# Design review: a minibinder against a DksA/TraR zinc finger protein

The surface covered by this binder was mostly helical and rich in lysine and arginine. One target helix presented small side chains and a histidine beside its basic residues, while helices nearer the C terminus added a proline, an isoleucine and several arginines. The target was a zinc finger DksA/TraR C4-type domain-containing protein from Oceanospirillales, and the binder was a 93-residue helical miniprotein. All structures and binding effects described here were predicted by computation, and none was measured in an experiment.

Target sequence: MKPLTSKQEKQLKTILQSLKAGLQKTLQQTSESAQPVHLDQQAFGRVSRGGALQQQSMAKASEAHIKKRLQMTIKALKRFEADEYGFCPGCDQSIGFPRLEARPETPLCIQCQSKAEQRR

Starting binder sequence: SKSVEELKIIFKDELSKAFDKYEKEILKSKLPKKELYKKYFNAGEIAYEDAFKKLITELPGKSEKDGLELFDFVDKIFYELEKKLYEAIEKKQ

In silico complex, binder last:
């Protein structure tokens, strides 16, 4: 894969900054939903202790997923600060603009990512 | 409600069907590789997000541990399928 151009790096950094802000906002909203305060006002009379625990568990799992994406986004921005963004830390090859355009917080090239998932 | 193991099978099957469709489209496409990467890495992200939306609807009645296990499983399957998608594009032309 070709290395990123300076224009592509600037574009991806801007996208990552926007993604970070959006994930932080979503995480704040998800934390508010994790408390048994209204996703649906008709549910007030239906909310039991079991129902409230289920909603809290659902929100916590969703929150953990969003936190994982936020952590990946923060790490990607730190790699920009280190002049390492766009290169796979597993093999030192370029990750490539098409993969990063679709998922700019991606930490590894496709092959190194696949190897990491096989070990899990 | 469905068990964790039943959900793993369901989400693997759903993601695999979506990505199999993408591979067939790639084989028939006349687009250059750069356009194929752009189109199908985006399609893969959409399929991934759709799987998470469905997974969230299945979390009621499950522990936080079970939910995290299901999210991790979907991640694992997605990255395996994304690699296959990449390889299909690389073999064209």
């Amino acid at each position: 894969m070709k290395p990123l151009t300076s224009k592509q790096e600037k574009q991806l950094k801007t996208i990552l900054q926007s993604l970070k802000a959006g994930l932080q906002k979503t995480l704040q909203q998800t934390s508010e939903s994790a408390q048994p305060v209204h996703l649906d006002q008709q549910a007030f009379g239906r909310v039991s202790r079991g129902g409230a625990l289920q909603q809290q568990s659902m929100a916590k799992a969703s929150e953990a997923h969003i936190k994982k994406r936020l952590q990946m986004t923060i790490k990607a921005l730190k790699r920009f600060e280190a002049d390492e963004y766009g290169f796979c830390p597993g093999c030192d090859q370029s990750i490539g603009f098409p993969r990063l355009e679709a998922r700019p917080e991606t930490p590894l090239c496709i092959q190194c990512q696949s190897k990491a998932e096989q070990r899990r | 409600s469905k068990s964790v193991e039943e959900l793993k099978i369901i989400f693997k099957d759903e993601l695999s069907k979506a990505f199999d469709k993408y591979e067939k489209e790639i084989l028939k496409s006349k687009l250059p590789k750069k356009e194929l990467y752009k189109k199908y890495f985006n399609a893969g992200e959409i399929a991934y997000e759709d799987a998470f939306k469905k997974l969230i609807t299945e979390l009621p009645g499950k522990s936080e541990k079970d939910g995290l296990e299901l999210f991790d499983f979907v991640d694992k399957i997605f990255y395996e399928l994304e690699k296959k998608l990449y390889e299909a594009i690389e073999k064209k032309q």

The starting binder engaged the target mainly through its second and third helices. Each variant was built on the parent sequence, meaning the best design at that point, and was compared with it.

## The target's His65 and Pro98 patches

The interaction made by the S63Q/F71M variant was predicted to keep about the strength of the parent sequence. Binder position 63, in a loop, had no steady target contact as either serine or glutamine. On helix 3, Phe71 had rested against target Ala61, Ser62 and His65, whereas methionine reached only His65. Elsewhere, binder Lys83 gained a hydrogen bond to target Ser114, and binder Glu45 lost its packing against target Ala102 and Arg103. These changes may have offset each other, and neither mutation was kept.

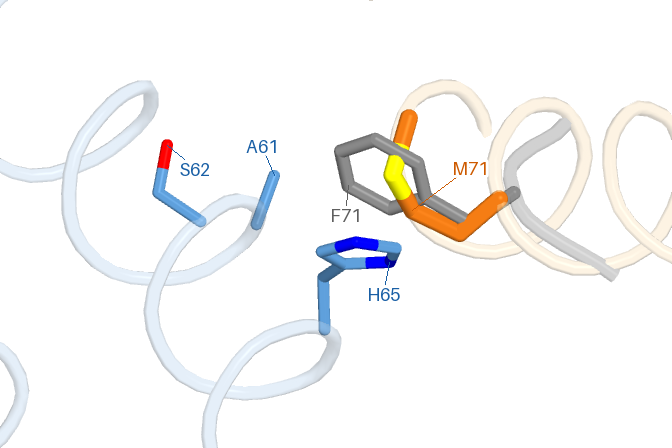
F71M beside target Ala61, Ser62 and His65, with the old side chain in gray, the new one in orange and target residues in blue. Each close-up shows one of several predicted models, with close polar atoms joined by dashes; the text counts only contacts that most of the models share.

Y37E/N42K was expected to strengthen the complex with the target, and it became the parent sequence. On binder helix 2, Tyr37 had lain against target Met1 and Pro98, and glutamate retained only the Pro98 contact. Binder position 42 grazed target Ala102 before and after. An acid at 37 might suit this generally basic surface, but the contacts did not explain the gain, and neither mutation was tested alone.

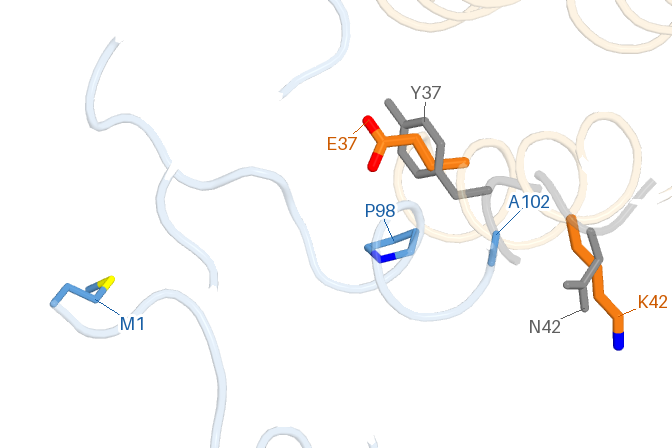
Y37E/N42K with target Met1, Pro98 and Ala102.

F52T likely made the binder tighter than the parent sequence, according to the prediction, and was carried forward. Phe52 on helix 2 had pressed against target His65, which the smaller threonine only brushed. Since less contact gave a better result, the phenyl ring may have crowded the histidine, or a small polar group may have been a better neighbour for it.

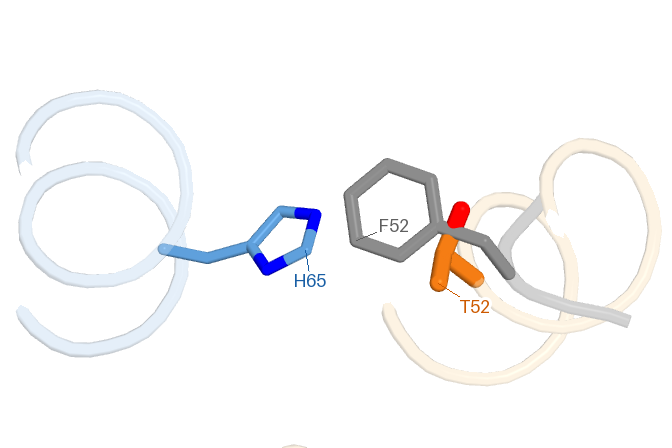
F52T next to target His65.

## Around the target's Arg120 and Arg103

Variant L59Y/D72F gave a large loss in predicted affinity and was dropped. In the parent sequence, Leu59 at the end of helix 2 touched target Met58, and Asp72 on helix 3 held target Arg120 through a salt bridge and a backbone hydrogen bond. The variant could not be placed reliably on the target, so its contacts were unknown. Phenylalanine cannot form a salt bridge, which offered one explanation, although the bulkier tyrosine could also have contributed.

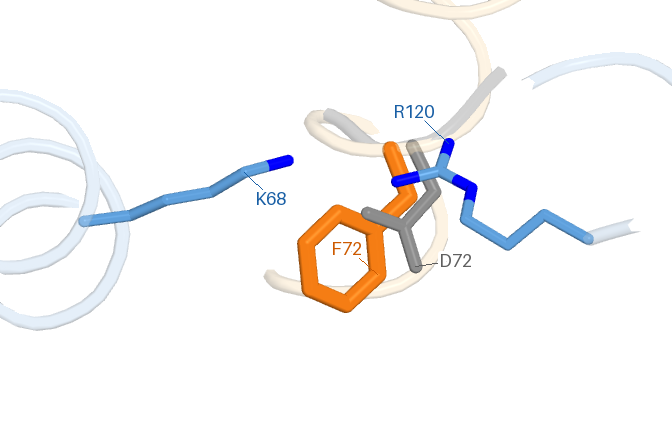
D72F with target Lys68 and Arg120.

The modelled interaction of the E45L/P60K variant lost a great deal of strength against the parent sequence, which stayed in place. Glu45 on binder helix 2 had formed a salt bridge with target Arg103. Leucine lay against Ala102 and Arg103 but could not pair with the charge. In the binder's loop, Pro60 had sat against target Gln54 and Met58, while lysine only skimmed Gln54, and nearby binder Lys62 lost its backbone hydrogen bond to target Ser57. The cost could have come from the missing charge pair, from a loop no longer stiffened by proline, or from both.

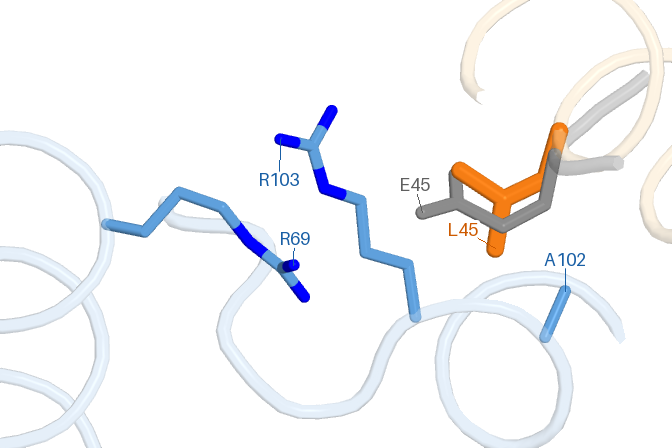
E45L among target Arg69, Ala102 and Arg103.

E45M alone was expected to leave the strength of the complex about unchanged. Methionine stayed against target Arg103 without the salt bridge, and binder Lys62 again lost its bond to target Ser57. Meanwhile, binder Glu49 picked up a salt bridge with target Arg69, which may have compensated. An acid at 45 therefore appeared dispensable in this background, but the mutation offered no advantage and was not adopted.

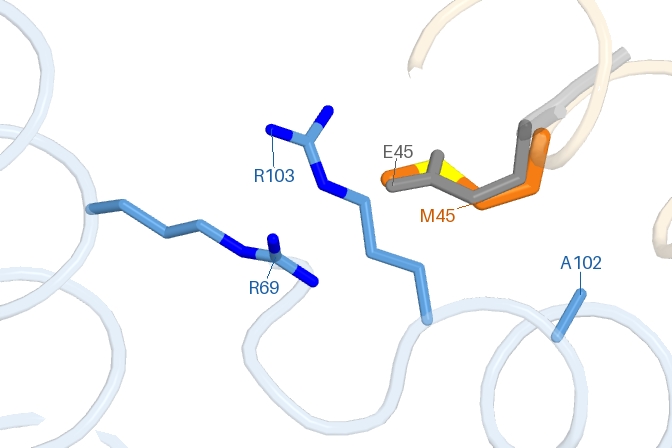
E45M among target Arg69, Ala102 and Arg103.

## Along binder helix 3

By prediction, E64L/L68A likely made a looser binder than the parent sequence, and it was set aside. Binder Glu64 had made a backbone hydrogen bond to target Ser57 and leaned on Lys60. Leucine touched Lys60 and Ala61 but lacked that bond. Shortening binder Leu68 to alanine removed its light contact with target Ala61 and Ala64. The bridge from binder Glu49 to target Arg69 appeared here too, but apparently could not make up for the missing contacts or the removal of an acid beside a lysine.

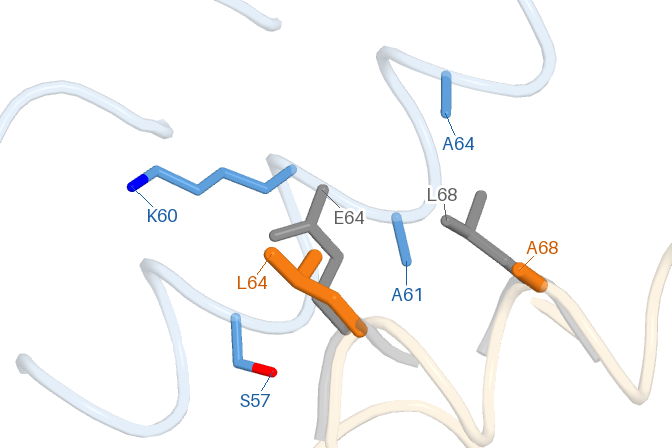
E64L/L68A facing target Ser57, Lys60, Ala61 and Ala64.

Variant E49D/E82W brought a steep fall in predicted affinity and was not kept. Binder Glu49 had been in marginal contact with target Arg69, while binder Glu82 had bridged to target Arg99 and rested on Ile110. No dependable arrangement of the new complex emerged. Aspartate has less reach than glutamate, and tryptophan may have been too large for the space by Arg99, but the two effects could not be separated.

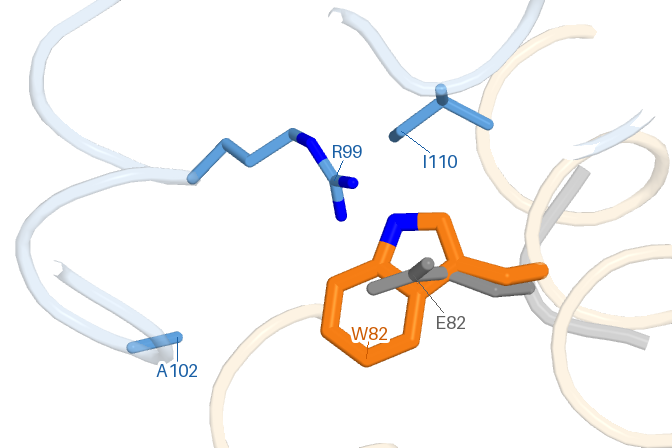
E82W near target Arg99, Ala102 and Ile110.

The interaction made by the D72L variant was computed to be far weaker than that of the parent sequence, so aspartate stayed. Leucine preserved the backbone hydrogen bond to target Arg120 and lay against that residue, but the salt bridge was gone. As a single mutation, it suggested that this position needed the negative charge and that nonpolar contact with the arginine was a poor substitute.

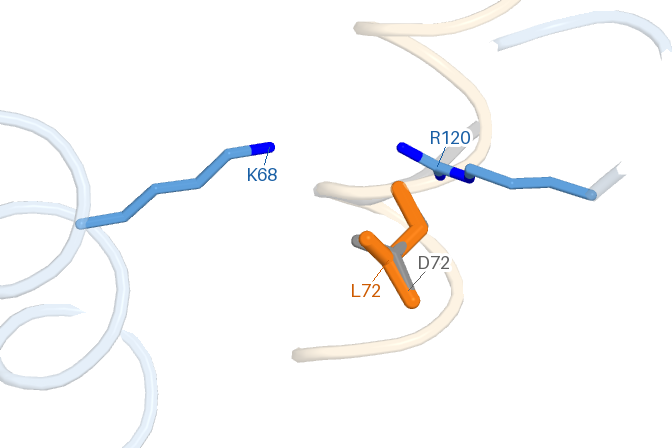
D72L with target Lys68 and Arg120.

E64D/E82N was expected to strengthen the complex, and both mutations entered the parent sequence. Binder Asp64 remained against target Lys60 but gave up the backbone bond to Ser57. Binder Asn82 remained against target Ile110 without the salt bridge to Arg99.

The changes spread beyond these sites. Binder Tyr48 and Thr52 settled against target His65, and binder Glu49 bridged to target Arg69. In exchange, binder Phe41, Leu59 and Lys62 lost their respective contacts with target Ile110, Met58 and Ser57. The shorter side chains may have let helix 2 seat better around His65, though neither mutation could be credited alone.

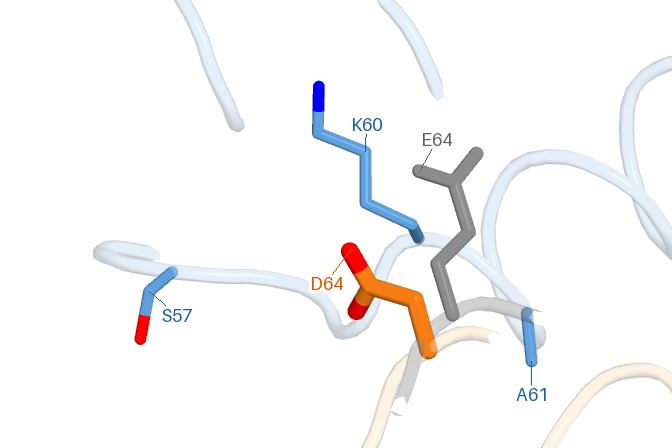
E64D beside target Ser57, Lys60 and Ala61.

D72G likely made the binder much looser than the new parent sequence, in the prediction, and was discarded. Binder Asp72 had still been paired with target Arg120, and with glycine there the binding arrangement became uncertain. Glycine can destabilize a helix, but loss of the charge was the simplest explanation that also covered leucine and phenylalanine at this position.

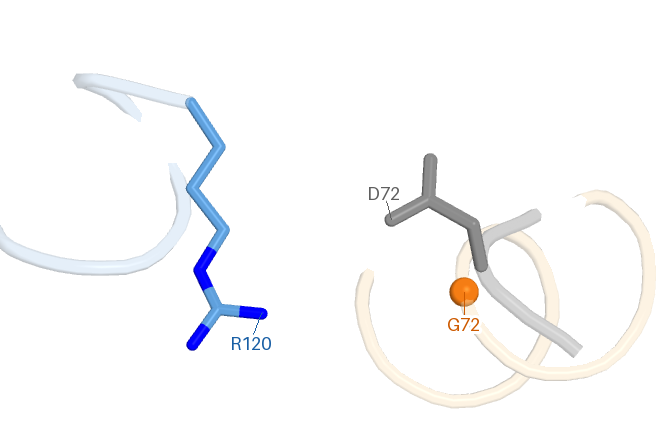
D72G opposite target Arg120.

## The target's N terminus and Arg103

Variant K34E/E45M showed a large predicted affinity loss and was not retained. Lys34 on binder helix 2 had been close to the like charge of target Lys2, so reversing it could in principle have eased a repulsion. Binder Glu45 had contacted target Ala102 and Arg103 and formed a salt bridge with the latter. The variant's placement was too uncertain for contacts to be read. Methionine had been tolerated earlier, so either K34E was costly or the current parent sequence relied more on Glu45.

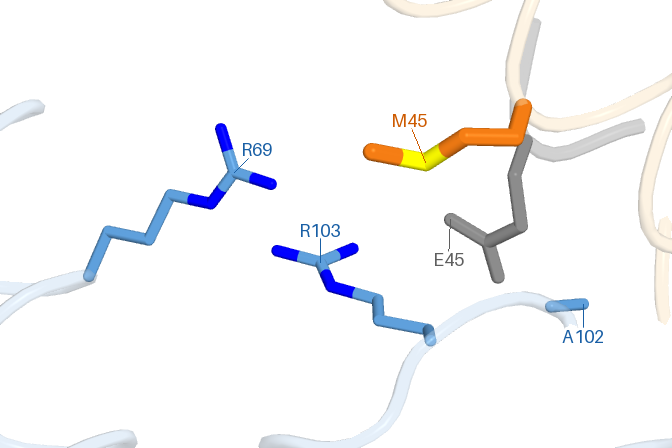
E45M laid onto the earlier design's pose, with target Arg69, Ala102 and Arg103.

The predicted interaction of the E45M/F78Y variant lost much of its strength against the parent sequence, which was again retained. Phe78 on binder helix 3 had made only glancing contact with target Arg103, the salt-bridge partner of binder Glu45. The variant had no well-defined position on the target. Its result fitted a greater reliance on Glu45, although an added hydroxyl near the same arginine might have been unfavorable too.

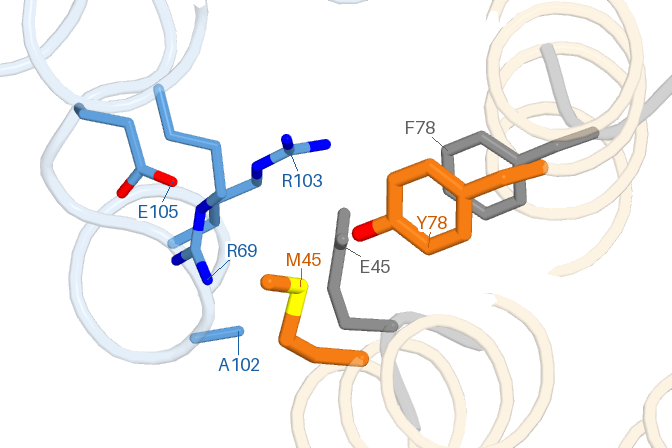
E45M/F78Y with target Arg69, Ala102, Arg103 and Glu105.

## The edges at target Pro98 and Lys60

E37Q/D64N was expected to weaken the complex greatly and was not carried forward. Each mutation replaced a binder acid with a neutral amide of similar size. Gln37 kept the contact with target Pro98, but Asn64 only grazed target Lys60 and Ala61, where aspartate had sat firmly against Lys60. The binder shifted, taking its Tyr48 and Thr52 off target His65 and its Leu59 off target Ala59. With shape so little altered, negative charge at one or both positions probably helped to orient the binder.

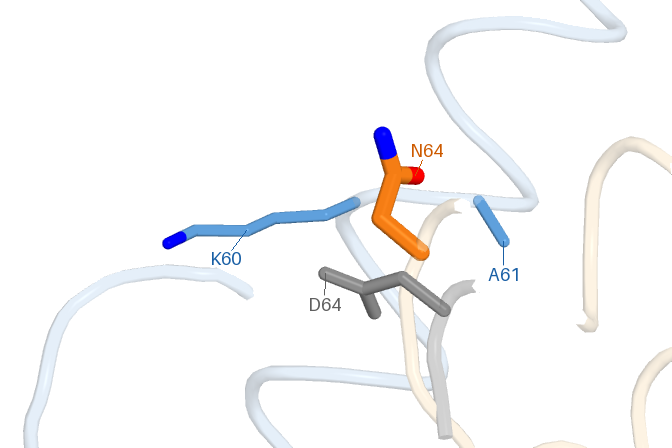
D64N beside target Lys60 and Ala61.

As modelled, E37L/T57P likely made the binder looser than the parent sequence, and it was left behind. Leucine at binder position 37 touched target Pro98 as glutamate had, and binder position 57 had no steady target contact in either form. Binder Phe41 regained target Ile110, but binder Asn82 lost it, and binder Tyr48 and Thr52 again came away from target His65. Proline may have distorted the end of helix 2, and removing the acid at 37 may also have mattered.

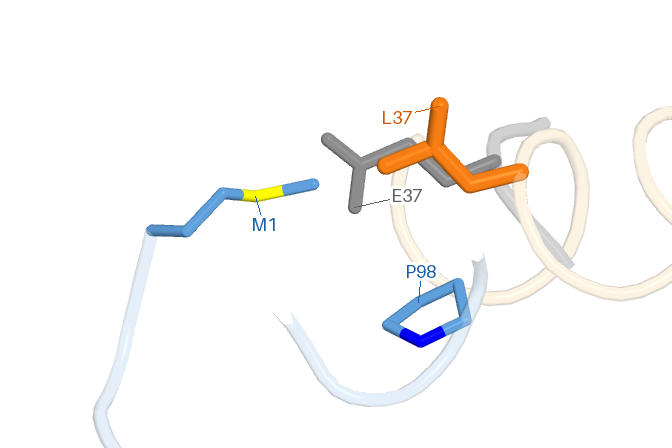
E37L with target Met1 and Pro98.

## The centre at target His65, Lys68 and Arg103

Variant K34E/Y48Q produced a loss in predicted affinity and was not adopted. Binder Glu34 removed the like-charge pairing with target Lys2 but scarcely reached that residue. Binder Tyr48 had lain against target His65, whereas glutamine formed a hydrogen bond to target Arg103 instead. That bond may have been worth less than the aromatic contact, although a cost from K34E could not be excluded.

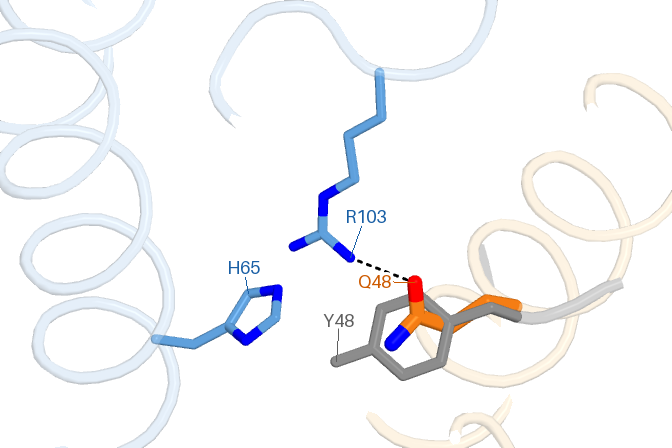
Y48Q with target His65 and Arg103.

The interaction made by the E45M/D75E variant was predicted to be far weaker than that of the parent sequence, and neither mutation was kept. Binder Glu45 and Asp75 had formed salt bridges with target Arg103 and Lys68, respectively, and no trustworthy placement was found for the variant. Glutamate preserved the charge at 75, but its extra length may have spoiled the geometry. E45M had now been part of three large losses on this parent sequence, making it the common suspect, though it was never tested alone in this background.

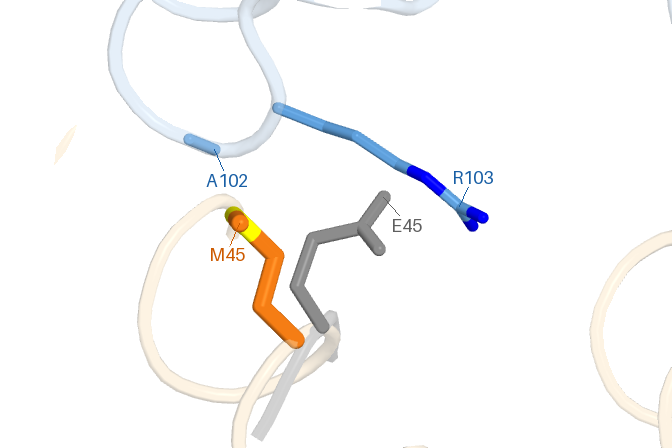
E45M laid onto the earlier design's pose, with target Ala102 and Arg103.

## The whole interface

The best design overall was Y37E/N42K/F52T/E64D/E82N. It was predicted to bind far better than the starting design, and its interface was modelled with confidence.

Final binder sequence: SKSVEELKIIFKDELSKAFDKYEKEILKSKLPKKELEKKYFKAGEIAYEDATKKLITELPGKSDKDGLELFDFVDKIFYELNKKLYEAIEKKQ

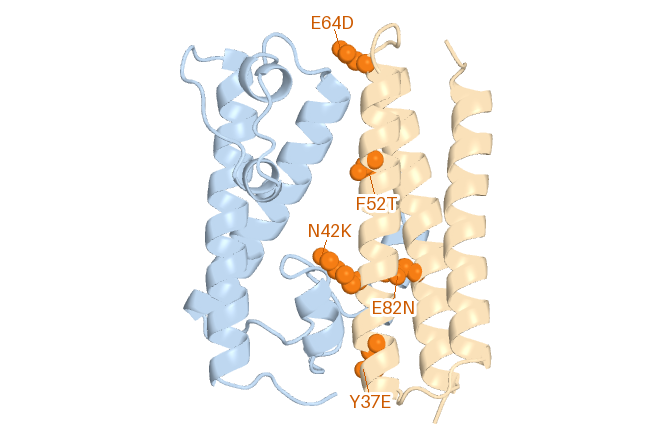
The final complex, with the target in pale blue, the binder in pale orange and side chains that differ from the start as orange spheres.

The predictions favored a binder that met this target's basic residues with acids. The clearest case was binder Asp72 opposite target Arg120, where every replacement tried came with a large loss. Binder Glu45, Glu49 and Asp75 paired with target Arg103, Arg69 and Lys68, respectively, though their individual importance was less certain. Acids were also favored at binder positions 37 and 64, near target Pro98 and Lys60, on the evidence of paired mutations. Not every salt bridge was needed, since neutral Asn82 belonged to the best design.

Around target His65, the favored arrangement combined aromatic binder residues at 48 and 71 with a small threonine at 52, the only improvement traced to a single mutation. Binder Leu59 and Leu68 covered the neighbouring patch at target Ala61. At the other end, binder Phe41 lay over target Pro98 and Arg99, binder Asn82, Lys83 and Tyr86 gathered around target Ile110, and binder Tyr79 met target Gln113 and Glu117. Of that group, only position 82 was varied.

The predictions argued most directly against removing the charge at binder position 72 or keeping a phenyl ring at 52. With less certainty, they disfavored tryptophan at 82, proline within helix 2, replacement of Pro60 or Tyr48, and methionine at 45 once Asp64 and Asn82 were present. No variant that exchanged an interface acid for a hydrophobic side chain improved predicted binding.